# Fitting a minibinder to the KH domain of Era

A lone tyrosine stands out among the isoleucines of our binding site, offering both a flat ring and a hydroxyl group. It belongs to the KH type-2 domain of the GTPase Era from Clostridium kluyveri, the target of a 73-residue minibinder.

Target sequence: LSKEVPHGIAVDILSMKKNSKGLYNIEATILCEKESHKGIIIGKKGAMLKKISTYAREDIEKFLDSKVYLEVWVKVKK

Starting binder: MTREERMAEARRKVRAFARGLEARRRRHPGLLSDEQFRQIKALKLNIKGPVVLLSLGLSDRDDFDELFREVRQ

The two are predicted to dock like this:
Amino acid sequence: LSKEVPHGIAVDILSMKKNSKGLYNIEATILCEKESHKGIIIGKKGAMLKKISTYAREDIEKFLDSKVYLEVWVKVKK
Amino acid sequence: MTREERMAEARRKVRAFARGLEARRRRHPGLLSDEQFRQIKALKLNIKGPVVLLSLGLSDRDDFDELFREVRQ
């Protein structure tokens, strides 16, 4: 990142659903203040977002004691 | 910045984020139950933490484990 950690990063949980087999499906959005911040969070070829999502999913699985399918979107605040 | 300085910054930013969630909850007290809020807060922190760490140049799994252990208390 070109500066310290970007300020104003918010996280919204859009949905959290548990199916009949006990799998959690979670959709979340990372909200940035600027388009430039969105690009930094996504990273080259999406590599940073993939890493963020992987670590988040693993820890959420520990928190919920369940398998999790996590989908994370990055959007700019309006 | 040393690793310790980066970790201290990461903890500060994540704790400030958590305080913001709690403050917003107080402004809207009937929206979520205590259990729902606890779950939503934990989910948001699990996503915010990696964002903060990676933006500070910390990418080791051990760094993520250390942050989550300390900020979930």

All structures and binding outcomes here are computed, and none has been measured. Each step mutates the template, meaning the best binder so far, and is compared with it.

## Step 1: Position 43

Problem: Rate lysine in place of Leu43: does it help, hurt or make no difference?

Solution: It hurts predicted binding badly. Leu43, on the binder's second helix, nestles among the target's Ile13, Met16, Ile26 and Ile60. The lysine variant has no reliable docking position, probably because burying a charge among these oily side chains is costly.

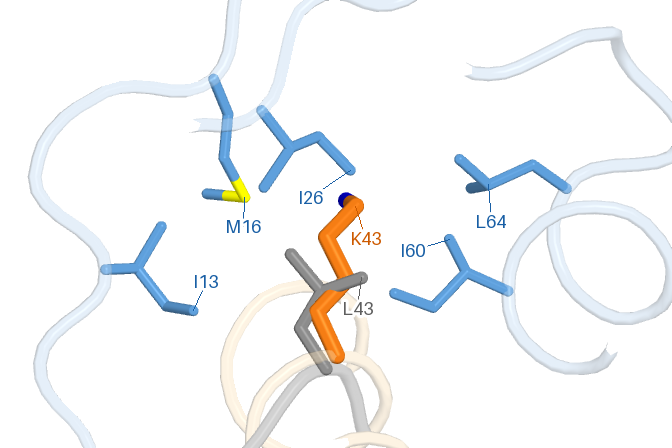
Lysine (new, orange) in place of Leu43 (old, gray), with target Ile13, Met16, Ile26 and Ile60 in blue. These views use one predicted model apiece and draw its polar contacts as dashes; the text follows the consensus of the predictions, so the two can differ.

## Step 2: Position 51

Problem: How does the variant with aspartate in place of Val51 bind, compared with the template?

Solution: Far more weakly, by prediction. Val51, two turns along the same helix, touches target Ile52. With aspartate, no convincing complex emerges. A carboxylate would likely shed water here and find no polar partner in return.

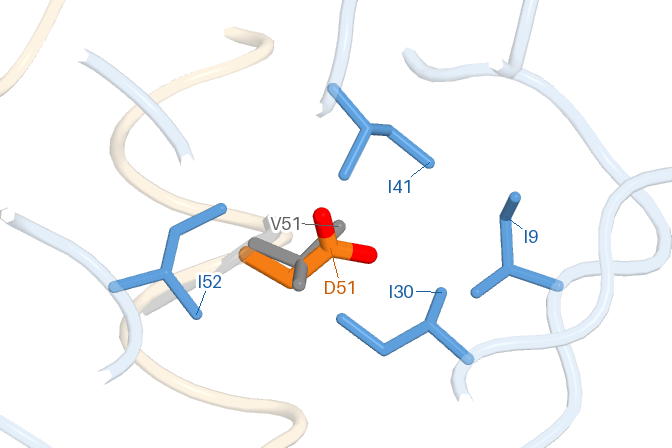
Aspartate in place of Val51, overlaid on the template's pose near target Ile30, Ile41 and Ile52.

## Step 3: Positions 48 and 61

Problem: Should tryptophan in place of Lys48, with tyrosine in place of Arg61, count as a downgrade?

Solution: Yes, a large predicted downgrade. Binder Lys48 hydrogen-bonds to the backbone of target Ile9. Arg61, on the binder's third helix, rests against target Tyr55 and forms salt bridges with Glu58 and Asp59. The variant cannot be placed reliably. Losing those polar links may be why, but neither mutation can be blamed alone.

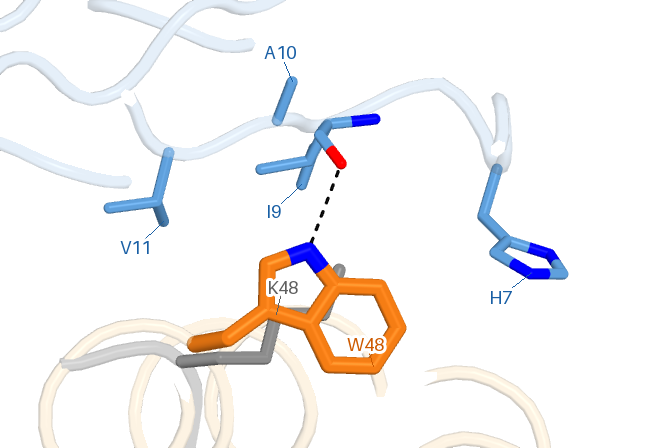
Tryptophan in place of Lys48, beside target His7, Ile9 and Val11.

## Step 4: Position 42

Problem: Would serine in place of Ala42 be preferred for engaging the target?

Solution: No, the two are expected to bind about equally, so alanine stays. Both small side chains touch target Phe63 from the second helix, and the added hydroxyl appears to bring little gain or cost.

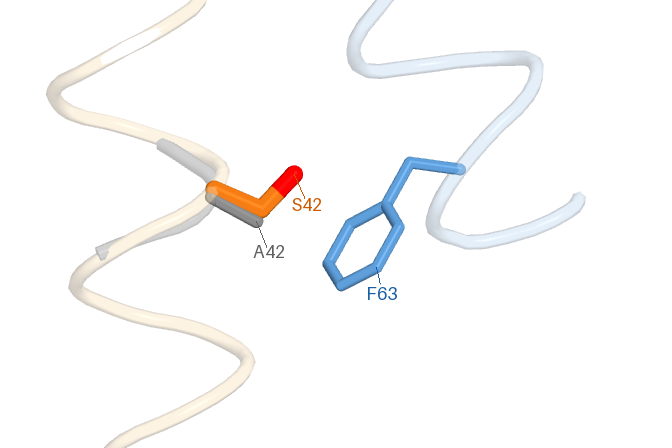
Serine in place of Ala42, next to target Phe63.

## Step 5: Position 61

Problem: Is proline in place of Arg61 bad news for binding?

Solution: Yes, the prediction is very bad news. Proline cannot reproduce arginine's salt bridges to target Glu58 and Asp59, and it lacks the backbone hydrogen that helices use for bonding. Lost charge or a disturbed third helix could explain why no dependable complex appears.

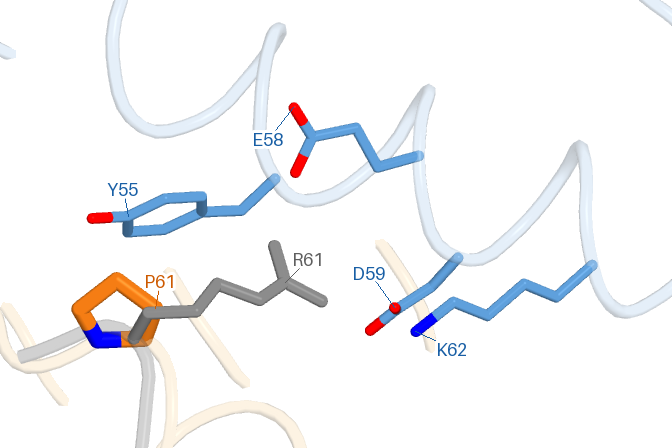
Proline in place of Arg61, overlaid on the template's pose near target Tyr55, Glu58 and Asp59.

## Step 6: Positions 54 and 64

Problem: Rate valine in place of Leu54 plus tyrosine in place of Phe64: helpful, harmful or neutral?

Solution: Very harmful to modelled binding. In the template, Leu54 on the second helix meets target Met48, Lys51 and Ile52, while Phe64 on the third leans on target Tyr55. The variant's placement is uncertain. Valine's shorter reach or tyrosine's extra hydroxyl could be responsible, and this pair cannot separate them.

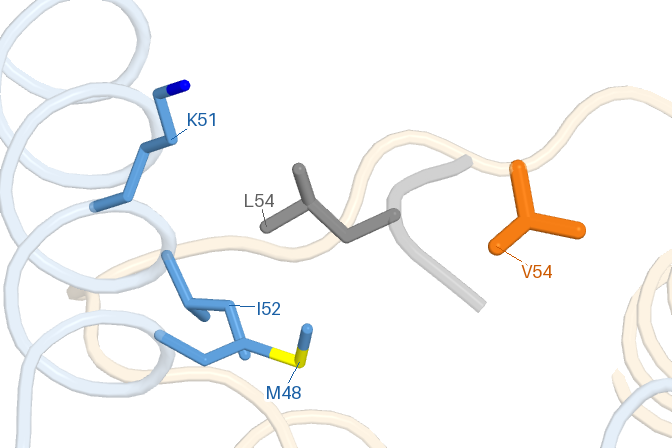
Valine in place of Leu54, overlaid on the template's pose near target Met48, Lys51 and Ile52.

## Step 7: Positions 44 and 64

Problem: Describe binding with valine in place of Lys44 and serine in place of Phe64.

Solution: It is predicted to be far weaker than the template's. Lys44, on the second helix, lies along target Val11 and Ile13 and hydrogen-bonds to the Val11 backbone. Valine's side chain cannot make that bond, and serine offers target Tyr55 no ring. Either loss might account for the lack of a credible complex.

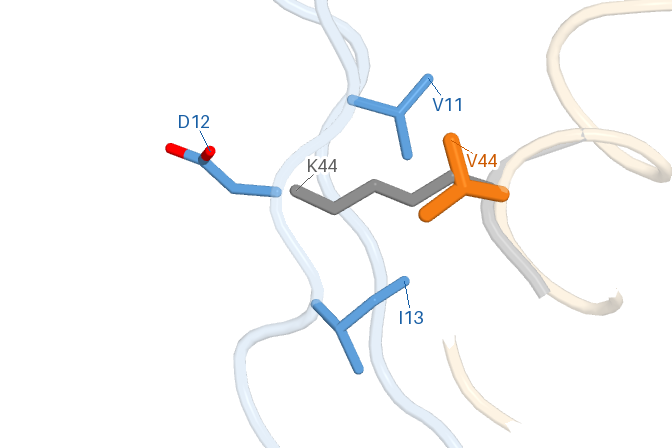
Valine in place of Lys44, beside target Val11, Asp12 and Ile13.

## Step 8: Position 64

Problem: Is asparagine in place of Phe64, on its own, a downgrade?

Solution: Yes, a steep one in the calculations. A small polar amide replaces the ring that meets target Tyr55, and the binder finds no clear seat. All three variants at this position fare badly, suggesting that phenylalanine matters, though only this one isolates it.

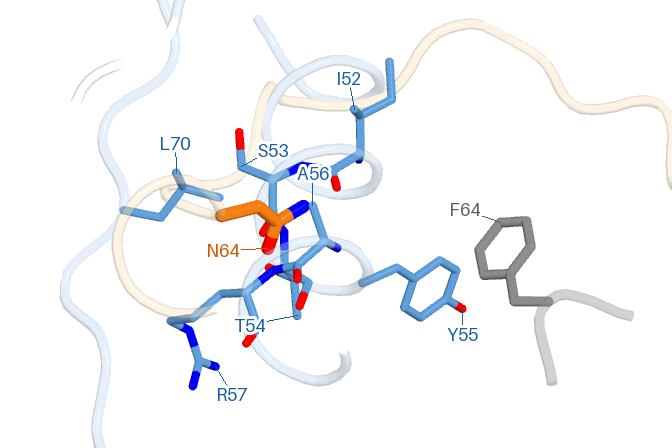
Asparagine in place of Phe64, overlaid on the template's pose near target Ile52, Tyr55 and Ala56.

## Step 9: Position 13

Problem: Would the variant with arginine in place of Lys13 be preferred over the template?

Solution: Yes, it is predicted to bind better and becomes the template. Lys13, on the binder's first helix, only grazes target His7, while arginine brushes Val5, Pro6 and His7. Such faint contacts do not really explain the gain.

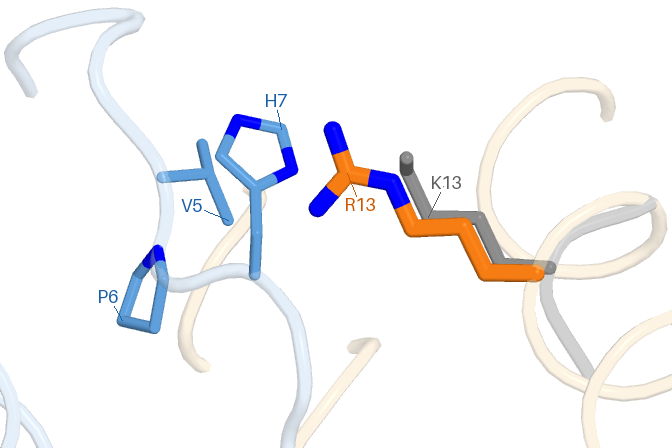
Arginine in place of Lys13, near target Val5, Pro6 and His7.

## Step 10: Position 54

Problem: Does isoleucine in place of Leu54 spell bad news?

Solution: Neither good nor bad, as modelled, so leucine stays. Isoleucine keeps target Met48 and Ile52 and trades Lys51 for Ile40. Elsewhere, binder Ser59 loses its hydrogen bond to target Tyr55. Target Asp59 loses its salt bridge with binder Arg61 but also escapes the like charge of binder Asp65. These shifts may roughly cancel.

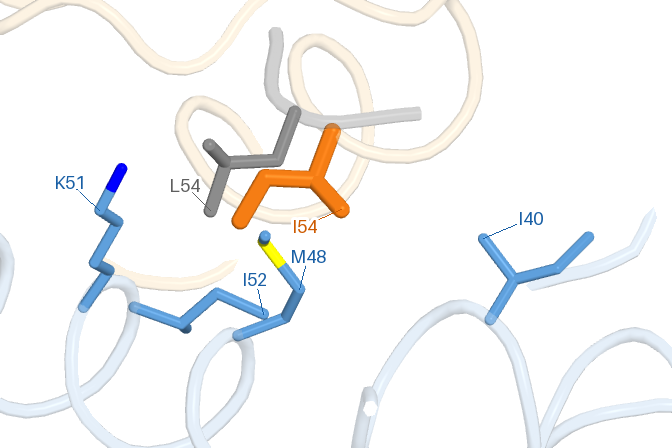
Isoleucine in place of Leu54, among target Ile40, Met48, Lys51 and Ile52.

## Step 11: Position 59

Problem: Does isoleucine in place of Ser59 help, hurt or do neither?

Solution: It severely hurts computed binding. Ser59 sits in a binder loop and makes a backbone hydrogen bond to target Tyr55. That contact alone does not explain why the variant docks so uncertainly. Perhaps the bulky, branched isoleucine disfavors the loop's shape.

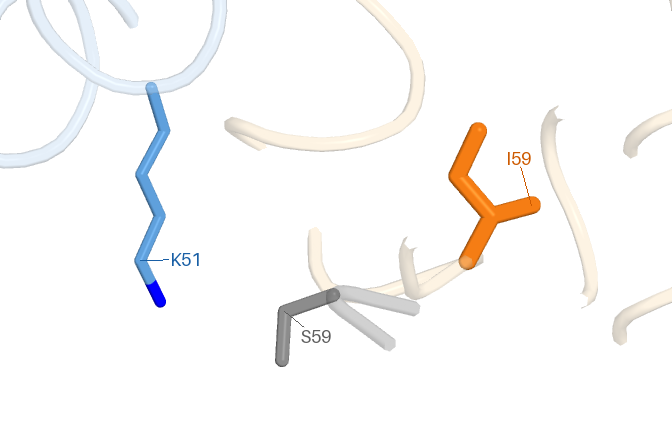
Isoleucine in place of Ser59, overlaid on the template's pose near target Lys51.

## Step 12: Position 46

Problem: How does binding compare with alanine in place of Asn46?

Solution: It is predicted to be tighter, and the mutation is carried forward. Both residues touch target Asp59 and Ile60 from the second helix. Target Asp59 now pairs with binder Arg72 instead of Arg61 and no longer lies close to binder Asp65. Alanine may help by favoring the helix and removing a polar amide from a partly oily contact.

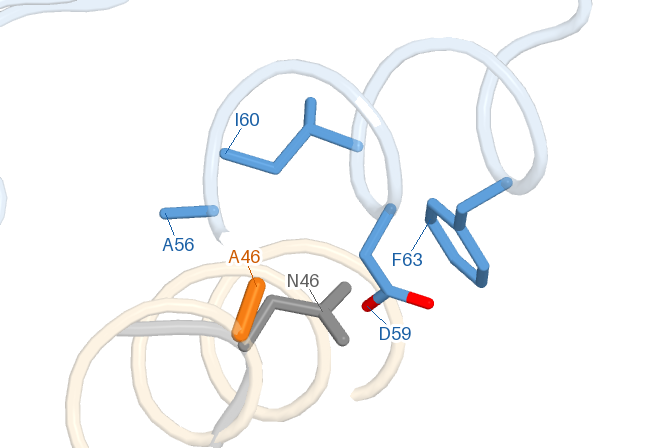
Alanine in place of Asn46, facing target Ala56, Asp59, Ile60 and Phe63.

## Step 13: Positions 54 and 55

Problem: Should we consider valine in place of Leu54, with leucine in place of Ser55, a downgrade?

Solution: No, it is a predicted upgrade, and both join the template. Ser55, on the second helix, scarcely reaches target Val5 and Pro6, whereas leucine settles against Ile9, His37, Ile40 and Ile41. Binder Val54 meets target Ile40, Met48 and Ile52.

Nearby, binder Val51 gains target Ile30, and binder Ser59 gains target Met48 while its backbone hydrogen bond moves from Tyr55 to Lys51. Covering more hydrophobic surface is a plausible cause, although neither mutation is tested alone. Valine is evidently acceptable at position 54 in this setting, unlike the combination in step 6.

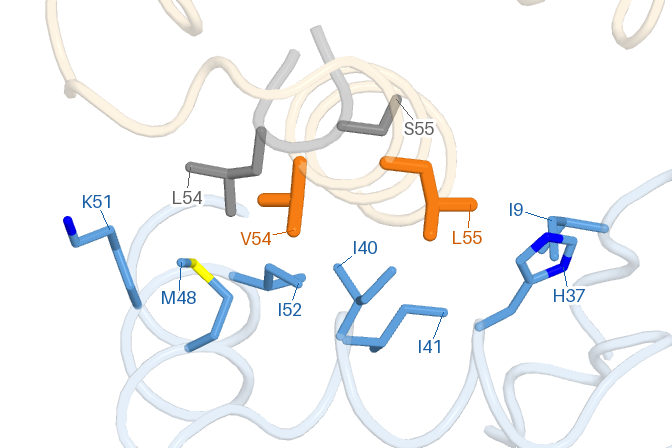
Valine in place of Leu54 and leucine in place of Ser55, with target Ile9, His37, Ile40, Ile41, Met48 and Ile52.

## Step 14: Position 16

Problem: Would glutamate in place of Ala16 be the better choice for engaging the target?

Solution: No, neither has a predicted edge, and the template stands. Neither residue keeps a lasting target contact from this spot on the first helix, so the new charge probably stays in water.

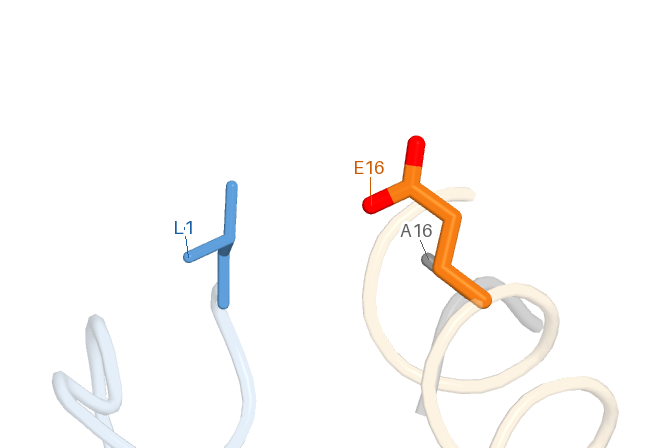
Glutamate in place of Ala16, shown with target Leu1.

## Step 15: Position 20

Problem: Is arginine in place of Gly20 bad news for the binder?

Solution: No, expected binding is about the same, and glycine stays. Despite its length, arginine on this part of the first helix engages the target no more consistently than glycine does.

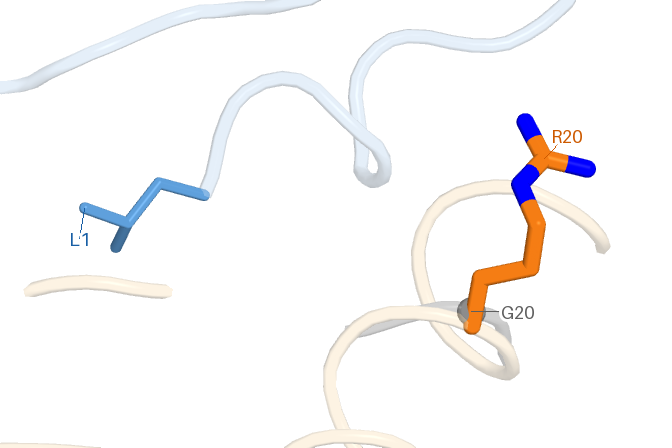
Arginine in place of Gly20, shown with target Leu1.

## Step 16: Positions 16 and 47

Problem: Rate methionine in place of Ala16 with arginine in place of Ile47: helpful, harmful or neutral?

Solution: Very harmful, by prediction. Binder Ala16 has no regular target partner, but Ile47, in the middle of the second helix, presses against target Val11 and Ile30. The variant yields no trustworthy complex. A charge forced into that nonpolar patch is the likelier cause, though the pairing leaves this unproven.

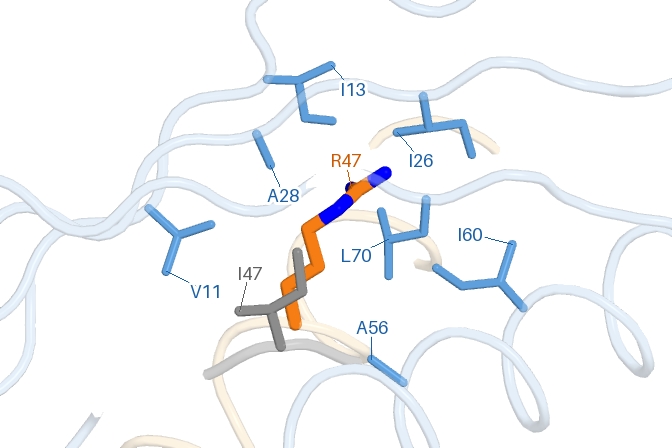
Arginine in place of Ile47, among target Val11, Ile13, Ile26 and Ala28.

## Step 17: Position 51

Problem: Describe how the variant with leucine in place of Val51 binds, relative to the template.

Solution: It is modelled to bind more weakly, so valine stays. Both touch target Ile30, Ile41 and Ile52, but binder Ala46, Val54 and Leu55 lose target Ala56, Ile40 and Ile9, respectively. Binder Leu56 gains target Val5, and binder Ser59 adds a hydrogen bond to target Lys51, apparently without making up the difference. The larger side chain may nudge the helix out of its snug fit.

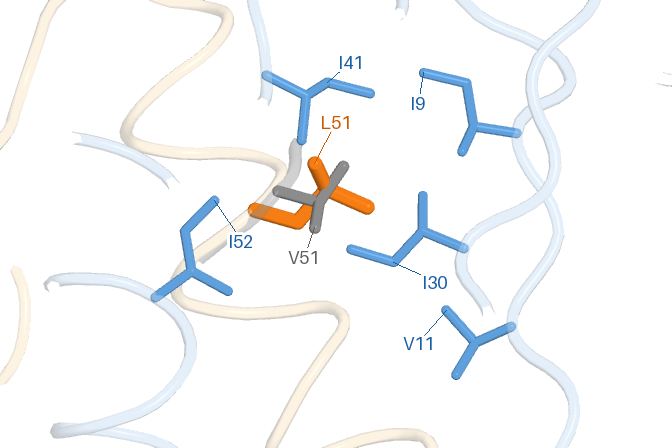
Leucine in place of Val51, among target Ile9, Val11, Ile30, Ile41 and Ile52.

## What this target wants

The best design overall is the one from step 13, with far better predicted binding than the start. It carries arginine in place of Lys13, alanine in place of Asn46, valine in place of Leu54 and leucine in place of Ser55.

Final binder: MTREERMAEARRRVRAFARGLEARRRRHPGLLSDEQFRQIKALKLAIKGPVVLVLLGLSDRDDFDELFREVRQ

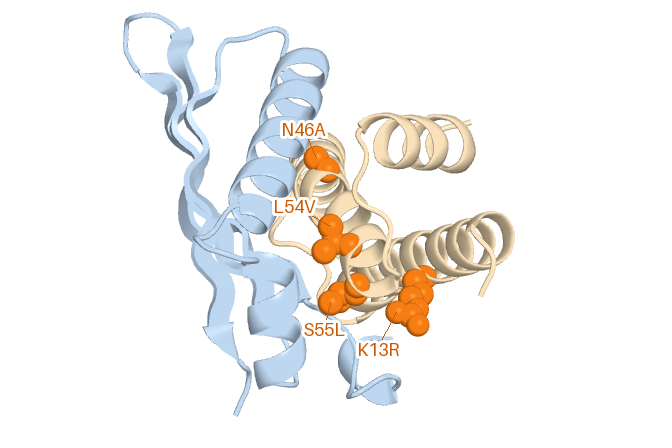
The final complex, with the target pale blue, the binder pale orange and the side chains that differ from the start as orange spheres.

The predictions favor a hydrophobic stripe along the binder's second helix, matched to the target's isoleucine-rich surface: Leu43, Ile47, Val51 and the pair Val54 and Leu55. Size matters too, with alanine preferred to asparagine at 46 and valine to leucine at 51, while 54 accepts several branched nonpolar residues depending on context. Alongside the stripe, binder Lys44 and Lys48 hydrogen-bond to the target's backbone, though neither is tested alone.

Beyond that helix, the predictions favor serine at loop position 59, Phe64 against target Tyr55, and arginines at 61 and 72 facing target Glu58 and Asp59. Arginine is also preferred at binder position 13, for unclear reasons, and positions 16, 20 and 42 tolerate the single mutations tried.

The choices to avoid, by these calculations, are charges within the hydrophobic stripe, extra bulk at binder positions 51 and 59, proline at 61, and a small polar residue in place of the ring at 64.